# A minibinder for a lasso peptide biosynthesis B2 protein

The target is a lasso peptide biosynthesis B2 protein from Nitrospiraceae, or possibly one domain of it. Its site combines largely hydrophobic strands, a loop bearing methionine and phenylalanine, and a neighboring helical surface.

Target sequence: MMQNTLHRLTELSRIDWVLLPQLALASYALRIAVRMMSLPQLTRLLVSVSASPAFSVLPFPHSRCTAPKLITLAEKVVRILHRRNCCLTRSLLIFWLLKTRRESAQLLIGVSMHAAVFESHAWIMHNGEVVADSPGLVRRFISLQSF

The starting binder has 94 residues in four helices: SDEFKEEFVQLAKEIVDLMLEAGEVYDKMEEEGPEEDLVEEFESLVDEARAKAKEFKDLAAQPSVRKIKNVFVDMVEEGMGADEFLARLEEAAN

Predicted structure:
Amino acid sequence: MMQNTLHRLTELSRIDWVLLPQLALASYALRIAVRMMSLPQLTRLLVSVSASPAFSVLPFPHSRCTAPKLITLAEKVVRILHRRNCCLTRSLLIFWLLKTRRESAQLLIGVSMHAAVFESHAWIMHNGEVVADSPGLVRRFISLQSF
Amino acid sequence: SDEFKEEFVQLAKEIVDLMLEAGEVYDKMEEEGPEEDLVEEFESLVDEARAKAKEFKDLAAQPSVRKIKNVFVDMVEEGMGADEFLARLEEAAN
């Protein structure tokens, strides 16, 4: 068997296949939620849900997976299902996952000028590092909001 | 107060203007090469913008400007130019 094929197969564990549908549903729920409430309300809701004994087991079984792995799966789900990198949805999904894992997460929204184009971006800081995003790209943005 | 809201919007205008200027310096560095004077100018503009952004975030946390945070959802989800962003902030601040 080719080394690349074996490596690819071992990267898609059975746990990944259980988590992916739950992450997909959560991503769609977050896209709806961001239109139904303000970001401060939504982030407070996500913290409350993550702390609830009834909901903190979701996405099941996230405890069997490392935080970096969960972040990678979340990034892939958002990229595939939403046809492009929907940075706010991705950031909200990762924010919820990290809070559920009792780990640090700060959601940031910022602006940049690049090639005379005014751009905006949303990203997550975890343990002082940018996650699920290009650190080089994020460095060009100035944060105007944080959660 | 109305003066506080004006300060908040003015701070946003200053940040956008600094970022526009920094972008022009960056474009010049890509075209002409990263001369020491251009690099220093770029870093100075970005540092000033970051200092003002810290002040902006402190003001944005206050209850009187809470509605302004909804502009950021529209900005990120729909896309928005600098002039529209500032106009939406001014409208939201009343």
């Amino acid at each position: 068997m080719m080394q690349n094929t074996l490596h690819r197969l071992t990267e898609l564990s059975r746990i990944d296949w259980v988590l992916l549908p739950q992450l997909a549903l959560a991503s769609y729920a977050l896209r709806i939620a961001v239109r139904m409430m303000s970001l401060p309300q939504l982030t407070r809701l996500l913290v409350s849900v993550s702390a609830s004994p009834a909901f903190s087991v979701l996405p099941f079984p996230h405890s069997r997976c490392t935080a970096p792995k969960l972040i990678t799966l979340a990034e892939k789900v958002v990229r595939i299902l939403h046809r492009r990198n929907c940075c706010l949805t991705r950031s909200l999904l990762i924010f919820w996952l990290l809070k559920t894992r009792r780990e640090s997460a700060q959601l940031l929204i910022g602006v940049s000028m690049h090639a005379a184009v005014f751009e905006s971006h949303a990203w997550i800081m975890h343990n002082g590092e940018v996650v699920a995003d290009s650190p080089g790209l994020v460095r060009r943005f100035i944060s105007l909001q944080s959660f | 107060s109305d003066e506080f809201k004006e300060e908040f919007v003015q701070l946003a205008k200053e940040i956008v203007d600094l970022m526009l200027e920094a972008g022009e310096v960056y474009d010049k560095m890509e075209e002409e090469g990263p001369e020491e004077d251009l690099v220093e100018e770029f870093e100075s503009l970005v540092d000033e913008a970051r200092a003002k952004a810290k002040e902006f975030k402190d003001l944005a946390a206050q209850p009187s400007v809470r509605k302004i945070k909804n502009v950021f959802v529209d900005m990120v989800e729909e896309g928005m130019g600098a002039d529209e962003f500032l106009a939406r902030l001014e409208e939201a601040a009343n």

All structures here are computed, and every outcome reflects a predicted assessment of the interface, not a measured affinity. Each design is made from the running best and compared with it. Mutated residues belong to the binder, and the partners they touch belong to the target.

## Asn70→Gln

Asn70, in helix 3, only grazes target Ser38. Once Asn70→Gln is introduced, the design is predicted to become a weaker binder, so the starting sequence stays. Gln70 brushes Val34 and Arg35 instead, and such faint contacts do not explain the loss.

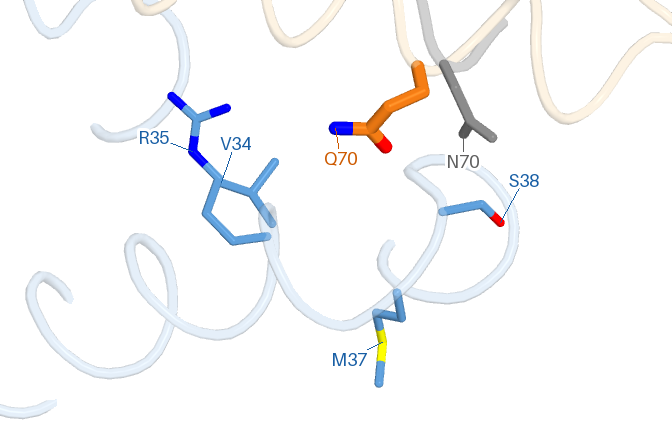
Asn70→Gln beside target Val34, Arg35 and Ser38, with the old side chain gray, the new one orange and target residues blue. Only one of the repeated predictions is pictured each time, with dashes for its possible hydrogen bonds; only those that persist from model to model count as bonds in the text.

## Glu35→Pro + Val46→Glu

Glu35 lies in a loop without steady target contact, while Val46 in helix 2 just reaches target Ile142. Applied to this binder, the pair is predicted to benefit binding, and both mutations are carried forward. Neither new residue holds a steady contact in this model. Proline may stiffen the loop and glutamate may suit an exposed position, but their effects cannot be separated.

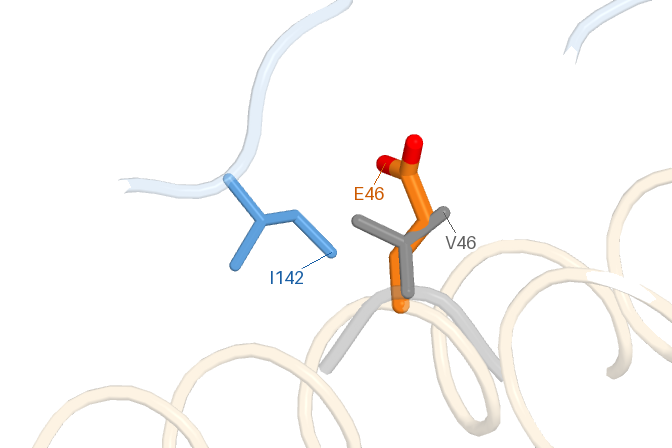
Val46→Glu beside target Ile142.

## Met75→Ser + Val76→Ala

In helix 3, Met75 rests against target Val111, Phe118 and Ser120, with a backbone hydrogen bond to Ser120. Val76 lightly touches a patch including Cys87, Ile109 and Ala122. Following these mutations, the binder is expected to bind far less tightly, and both are dropped. The variant cannot be placed reliably on the target, plausibly because shortening both side chains removes too much hydrophobic surface.

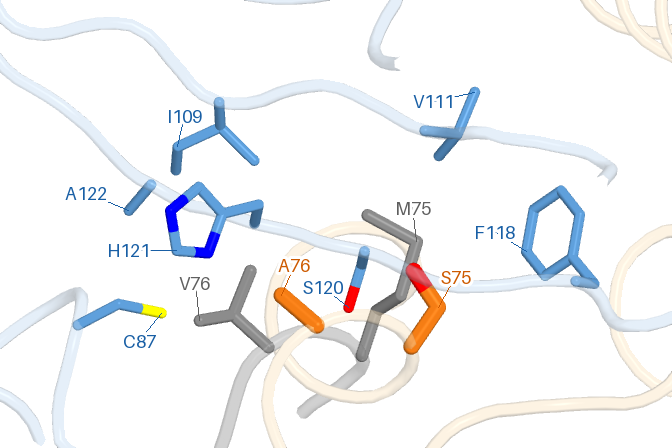
Met75→Ser + Val76→Ala laid onto the earlier design's pose, near target Ile109, Val111, Phe118 and Ser120.

## Lys69→Ser

Lys69, in helix 3, leans on target Pro40. Once Lys69→Ser is introduced, the modelled interaction strengthens, giving a new running best. Ser69 makes only light contact with Ser38, Leu39, Pro40 and Gln145. A small residue may fit here more easily than a long, charged one, although no new bond accounts for the gain.

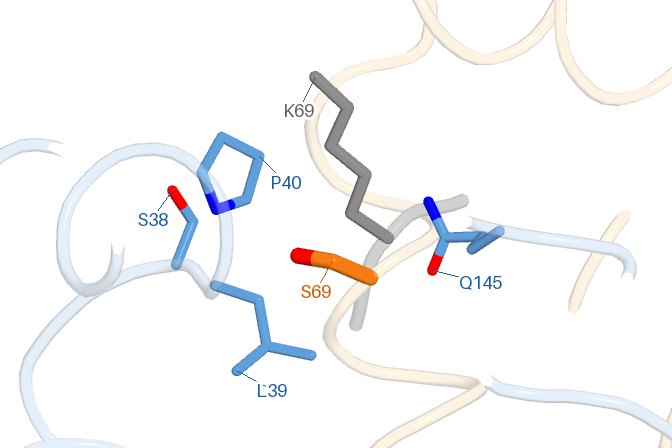
Lys69→Ser among target Ser38, Leu39, Pro40 and Gln145.

## Met75→Glu + Glu78→Val

Met75 sits against target Val111, Phe118 and Ser120, and Glu78, a turn further along, forms a salt bridge with target Arg35. With both mutations, the design becomes a far weaker binder in the prediction and is set aside.

Glu75 still meets Phe118 and Ser120 but loses Val111, and the backbone hydrogen bond to Ser120 passes to binder Val76. Val78 has no steady partner, and binder Lys57 loses its hydrogen bond to Ser143. Placing a charge on a hydrophobic patch is a likely cost, though this design does not isolate it.

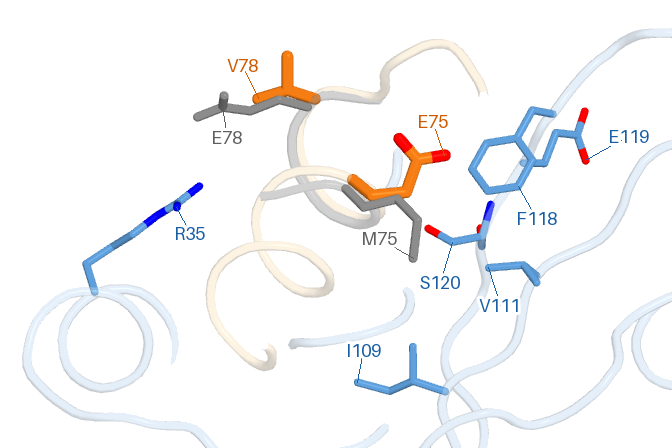
Met75→Glu + Glu78→Val near target Arg35, Val111, Phe118 and Ser120.

## Ser69→Tyr + Glu77→Asp

Ser69 skims the target around Pro40 and Gln145, while Glu77, also in helix 3, brushes Arg35, Asn85, Leu88 and Thr89. Applied together, the mutations are predicted to be detrimental to binding, and neither is kept.

Tyr69 lies against Pro40 and hydrogen-bonds to Gln145, and Asp77 contacts Leu88 and forms a salt bridge with Arg35. However, binder Arg50 loses its hydrogen bond to the Arg139 backbone, and helix 1 trades contacts with Ser112 and Ile142 for Val117 and Phe118. The local gains may come at the expense of fit elsewhere.

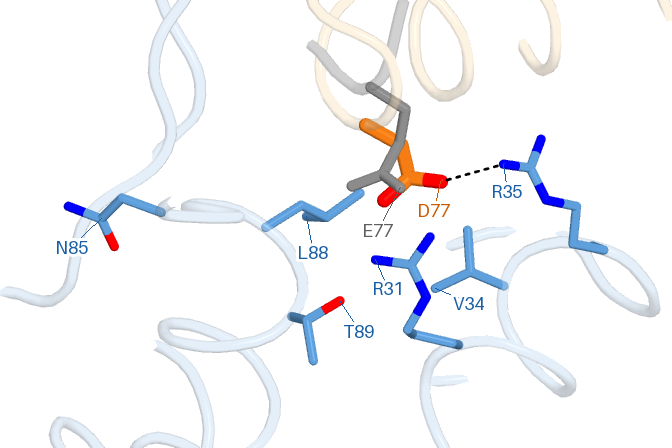
Glu77→Asp near target Arg35, Asn85, Leu88 and Thr89.

## Met19→Val + Leu89→Met

Met19, in helix 1, covers target Val111, Ser112, Met113 and Ile142. Leu89, in helix 4, has no steady target contact. Following these mutations, the binder is expected to bind more tightly, and it becomes the running best.

Val19 keeps Val111, Met113 and Ile142, while Met89 finds no steady partner. Binder Val16 and Leu20 now reach Phe118, and Leu20 also meets Val117, although binder Phe85 leaves Leu144. The compact valine may let helix 1 settle against the target loop, but Met89 could also contribute.

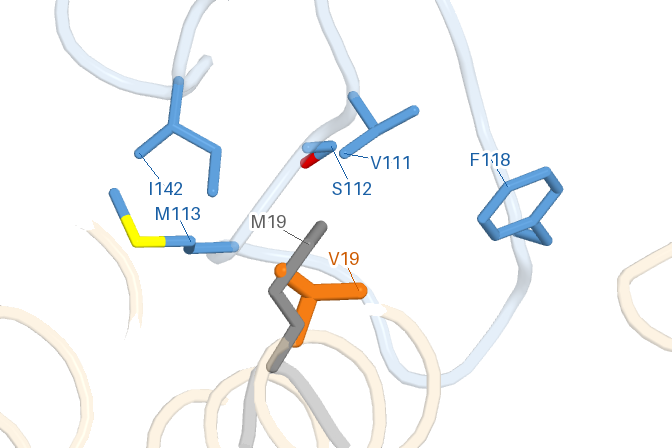
Met19→Val among target Val111, Met113, Phe118 and Ile142.

## Lys57→Leu

Lys57, in helix 2, hydrogen-bonds to target Ser143 and runs alongside Ser143, Leu144 and Gln145. Once Lys57→Leu is introduced, the computed interaction weakens greatly, so lysine stays. Leu57 retains only Gln145, and the binder shifts, gaining contacts with His114 and Arg140 while helix 1 loses some with Val117, Phe118 and Ile142. Lysine's reach and polar tip probably help align the binder on this strand.

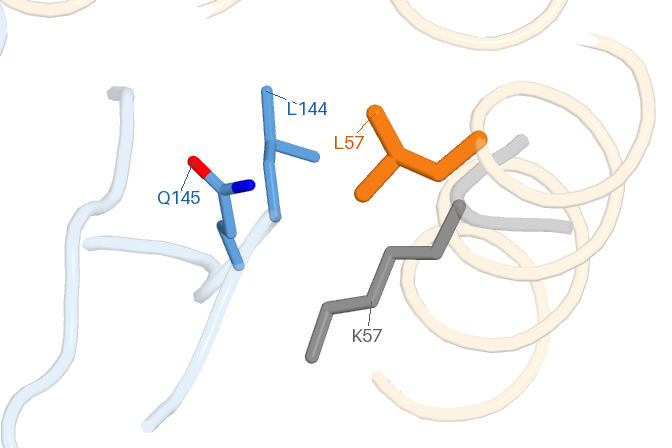
Lys57→Leu near target Leu144 and Gln145, with the old binder laid onto the new pose.

## Ala22→Leu

Ala22, in helix 1, scarcely reaches target Met113. With Ala22→Leu, the design is predicted to be neither a tighter nor a weaker binder, and alanine stays. Leu22 presses on Met113, but binder Val19 and Phe42 lose that partner, and Val19 also loses Ile142. The added bulk seems merely to exchange contacts.

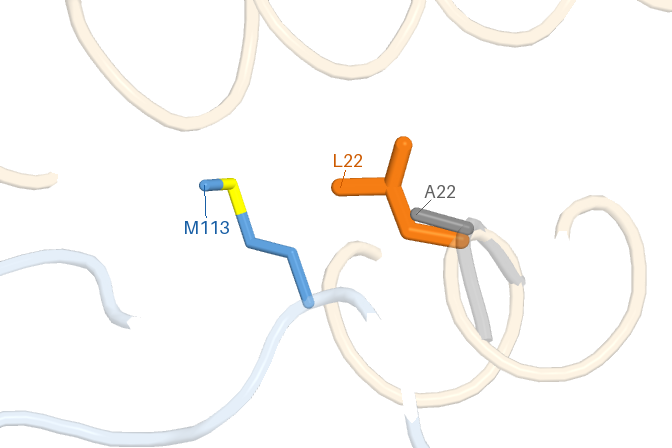
Ala22→Leu beside target Met113.

## Val19→Leu + Met80→Phe

Val19 nestles among target Val111, Met113 and Ile142, and Met80, in a loop, grazes Phe118. Applied to this binder, the pair is predicted to impair binding and is discarded.

Leu19 keeps the same partners, and Phe80 still only grazes Phe118. Binder Ser69 gains a hydrogen bond to the Leu39 backbone, but binder Val16 and Leu20 lose their hold on the target loop. This fits the idea that a larger residue at 19 props helix 1 away, though Phe80 may share responsibility.

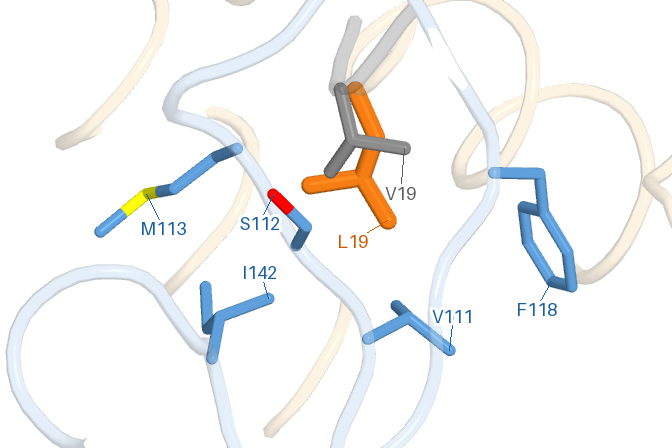
Val19→Leu among target Val111, Met113, Phe118 and Ile142.

## Glu78→Phe

Glu78 pairs its charge with target Arg35. Following Glu78→Phe, the binder is expected to bind about as tightly as the running best, which stands. Phe78 lies against Arg35, so contact between ring and arginine may compensate for the lost salt bridge.

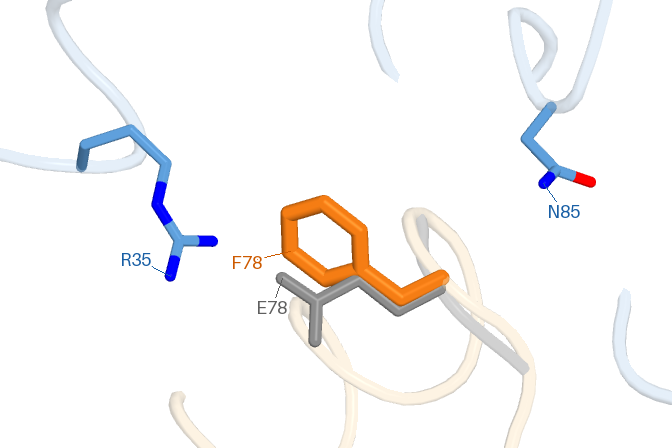
Glu78→Phe near target Arg35 and Asn85.

## Ala82→Gly

Ala82, in helix 4, touches target Phe118. Once Ala82→Gly is introduced, the predicted interaction persists essentially unaltered, and the mutation is not kept. Gly82 only brushes Phe118, and binder Ser69 loses contact with Pro40. The alanine methyl group apparently contributes little.

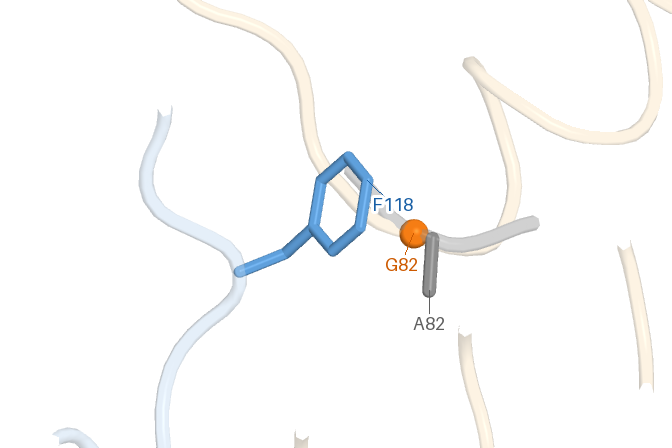
Ala82→Gly beside target Phe118.

## Tyr26→Asn + Phe42→Trp

Tyr26 in helix 1 and Phe42 in helix 2 both contact target His114, and Phe42 also meets Met113. With both mutations, the modelled binder becomes neither tighter nor weaker, leaving the running best in place.

Both new residues touch His114. Asn26 hydrogen-bonds to its backbone, and Trp42 to that of Met113, while binder Glu78 loses its salt bridge. The new bonds may only repay that loss and the cost of shedding water.

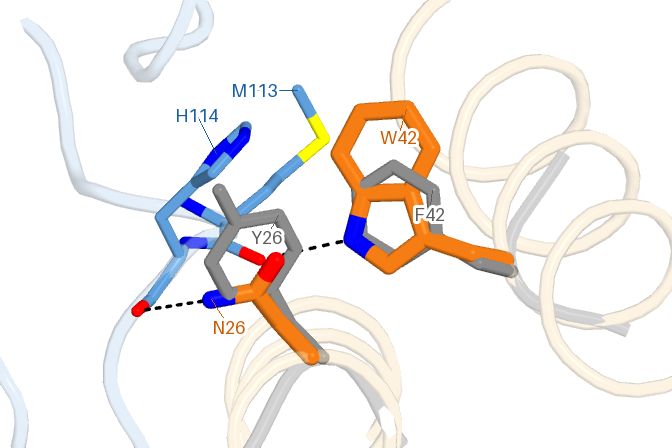
Tyr26→Asn + Phe42→Trp beside target Met113 and His114.

## Val16→Glu + Ala22→Val

In helix 1, Val16 rests on target Phe118 and Ala22 grazes Met113. Applied together, these mutations are predicted to be highly detrimental to binding, and both are dropped.

Glu16 has no steady contact. Val22 meets Met113, but binder Val19 and Phe42 lose it, and the backbone hydrogen bond between binder Gly23 and Met113 disappears. Since leucine is tolerated at 22, a charge beside Phe118 is the likelier cause, although β-branched valine could disturb the helix in ways leucine does not.

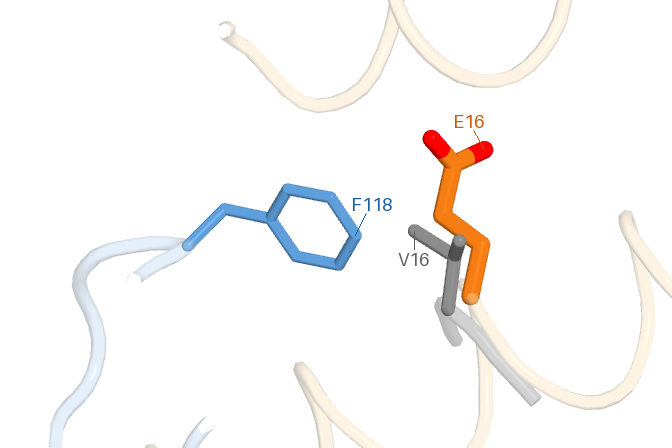
Val16→Glu beside target Phe118.

## Phe72→Tyr

Phe72, in helix 3, lies across target Ile109, Leu144 and Gln145. Following Phe72→Tyr, the binder is expected to bind about as tightly as the running best, so phenylalanine stays. Tyr72 keeps the same partners while nearby contacts rearrange around Pro40, suggesting that the shared ring does the work.

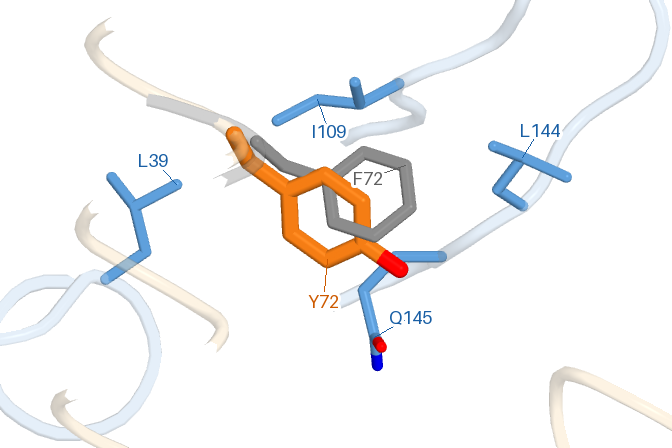
Phe72→Tyr among target Leu39, Ile109, Leu144 and Gln145.

## Tyr26→Trp

Tyr26 leans against target His114. Once Tyr26→Trp is introduced, the computed interaction remains much the same, and tyrosine is retained. Trp26 also contacts His114, and its larger ring appears to find nothing further to grip.

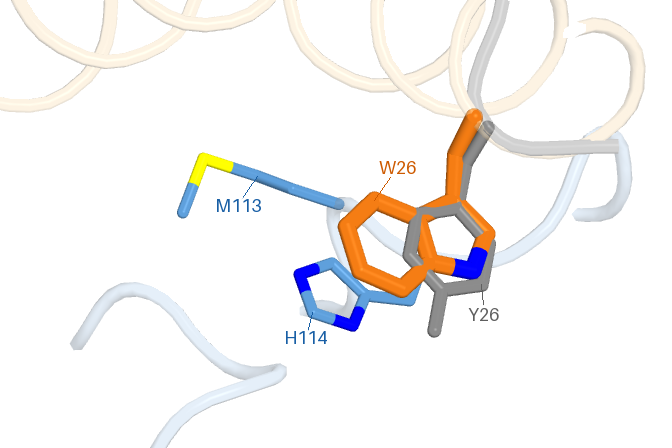
Tyr26→Trp beside target Met113 and His114.

## The overall best design

The best design carries Met19→Val + Glu35→Pro + Val46→Glu + Lys69→Ser + Leu89→Met and is predicted to bind far better than the start. In its confidently modelled interface, binder Glu46 reaches target Met113, and binder Asp74 joins Glu78 in pairing with target Arg35.

Final sequence: SDEFKEEFVQLAKEIVDLVLEAGEVYDKMEEEGPPEDLVEEFESLEDEARAKAKEFKDLAAQPSVRKISNVFVDMVEEGMGADEFLARMEEAAN

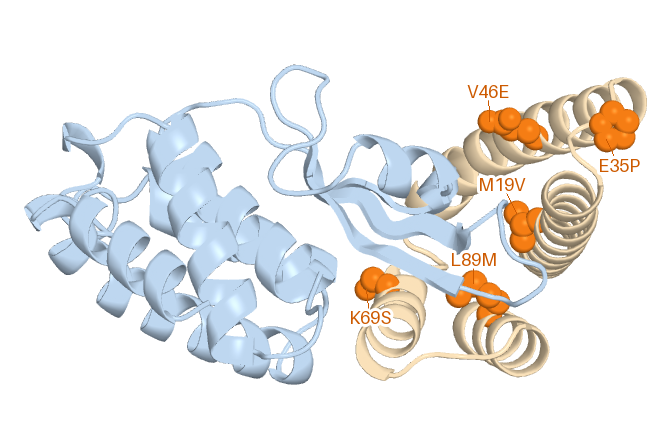
The final complex, with the target pale blue, the binder pale orange and side chains that differ from the start as orange spheres.

## What this target wants from a binder

The predictions favor hydrophobic cover for target Val111, Met113, Phe118 and Ile142, supplied by binder Val16, Val19, Leu20 and Met75. They also favor lysine at binder position 57, hydrogen-bonded to target Ser143. Either phenylalanine or tyrosine at binder position 72 serves against target Ile109 and Leu144. Binder Gly23 and Val73 contact the target loop and helical surface respectively, but remain untested.

Compact residues fare best at binder positions 19 and 69, although only serine at 69 is tested alone. Binder positions 22, 26, 42, 78 and 82 accept some substitutions without predicted gain.

The predictions argue against leucine at 57 and, on the evidence of paired mutations, against acidic residues at 16 or 75 and shortening 75 and 76 together. Added bulk or extra hydrogen bonds bring no predicted advantage here when existing contacts are lost in exchange.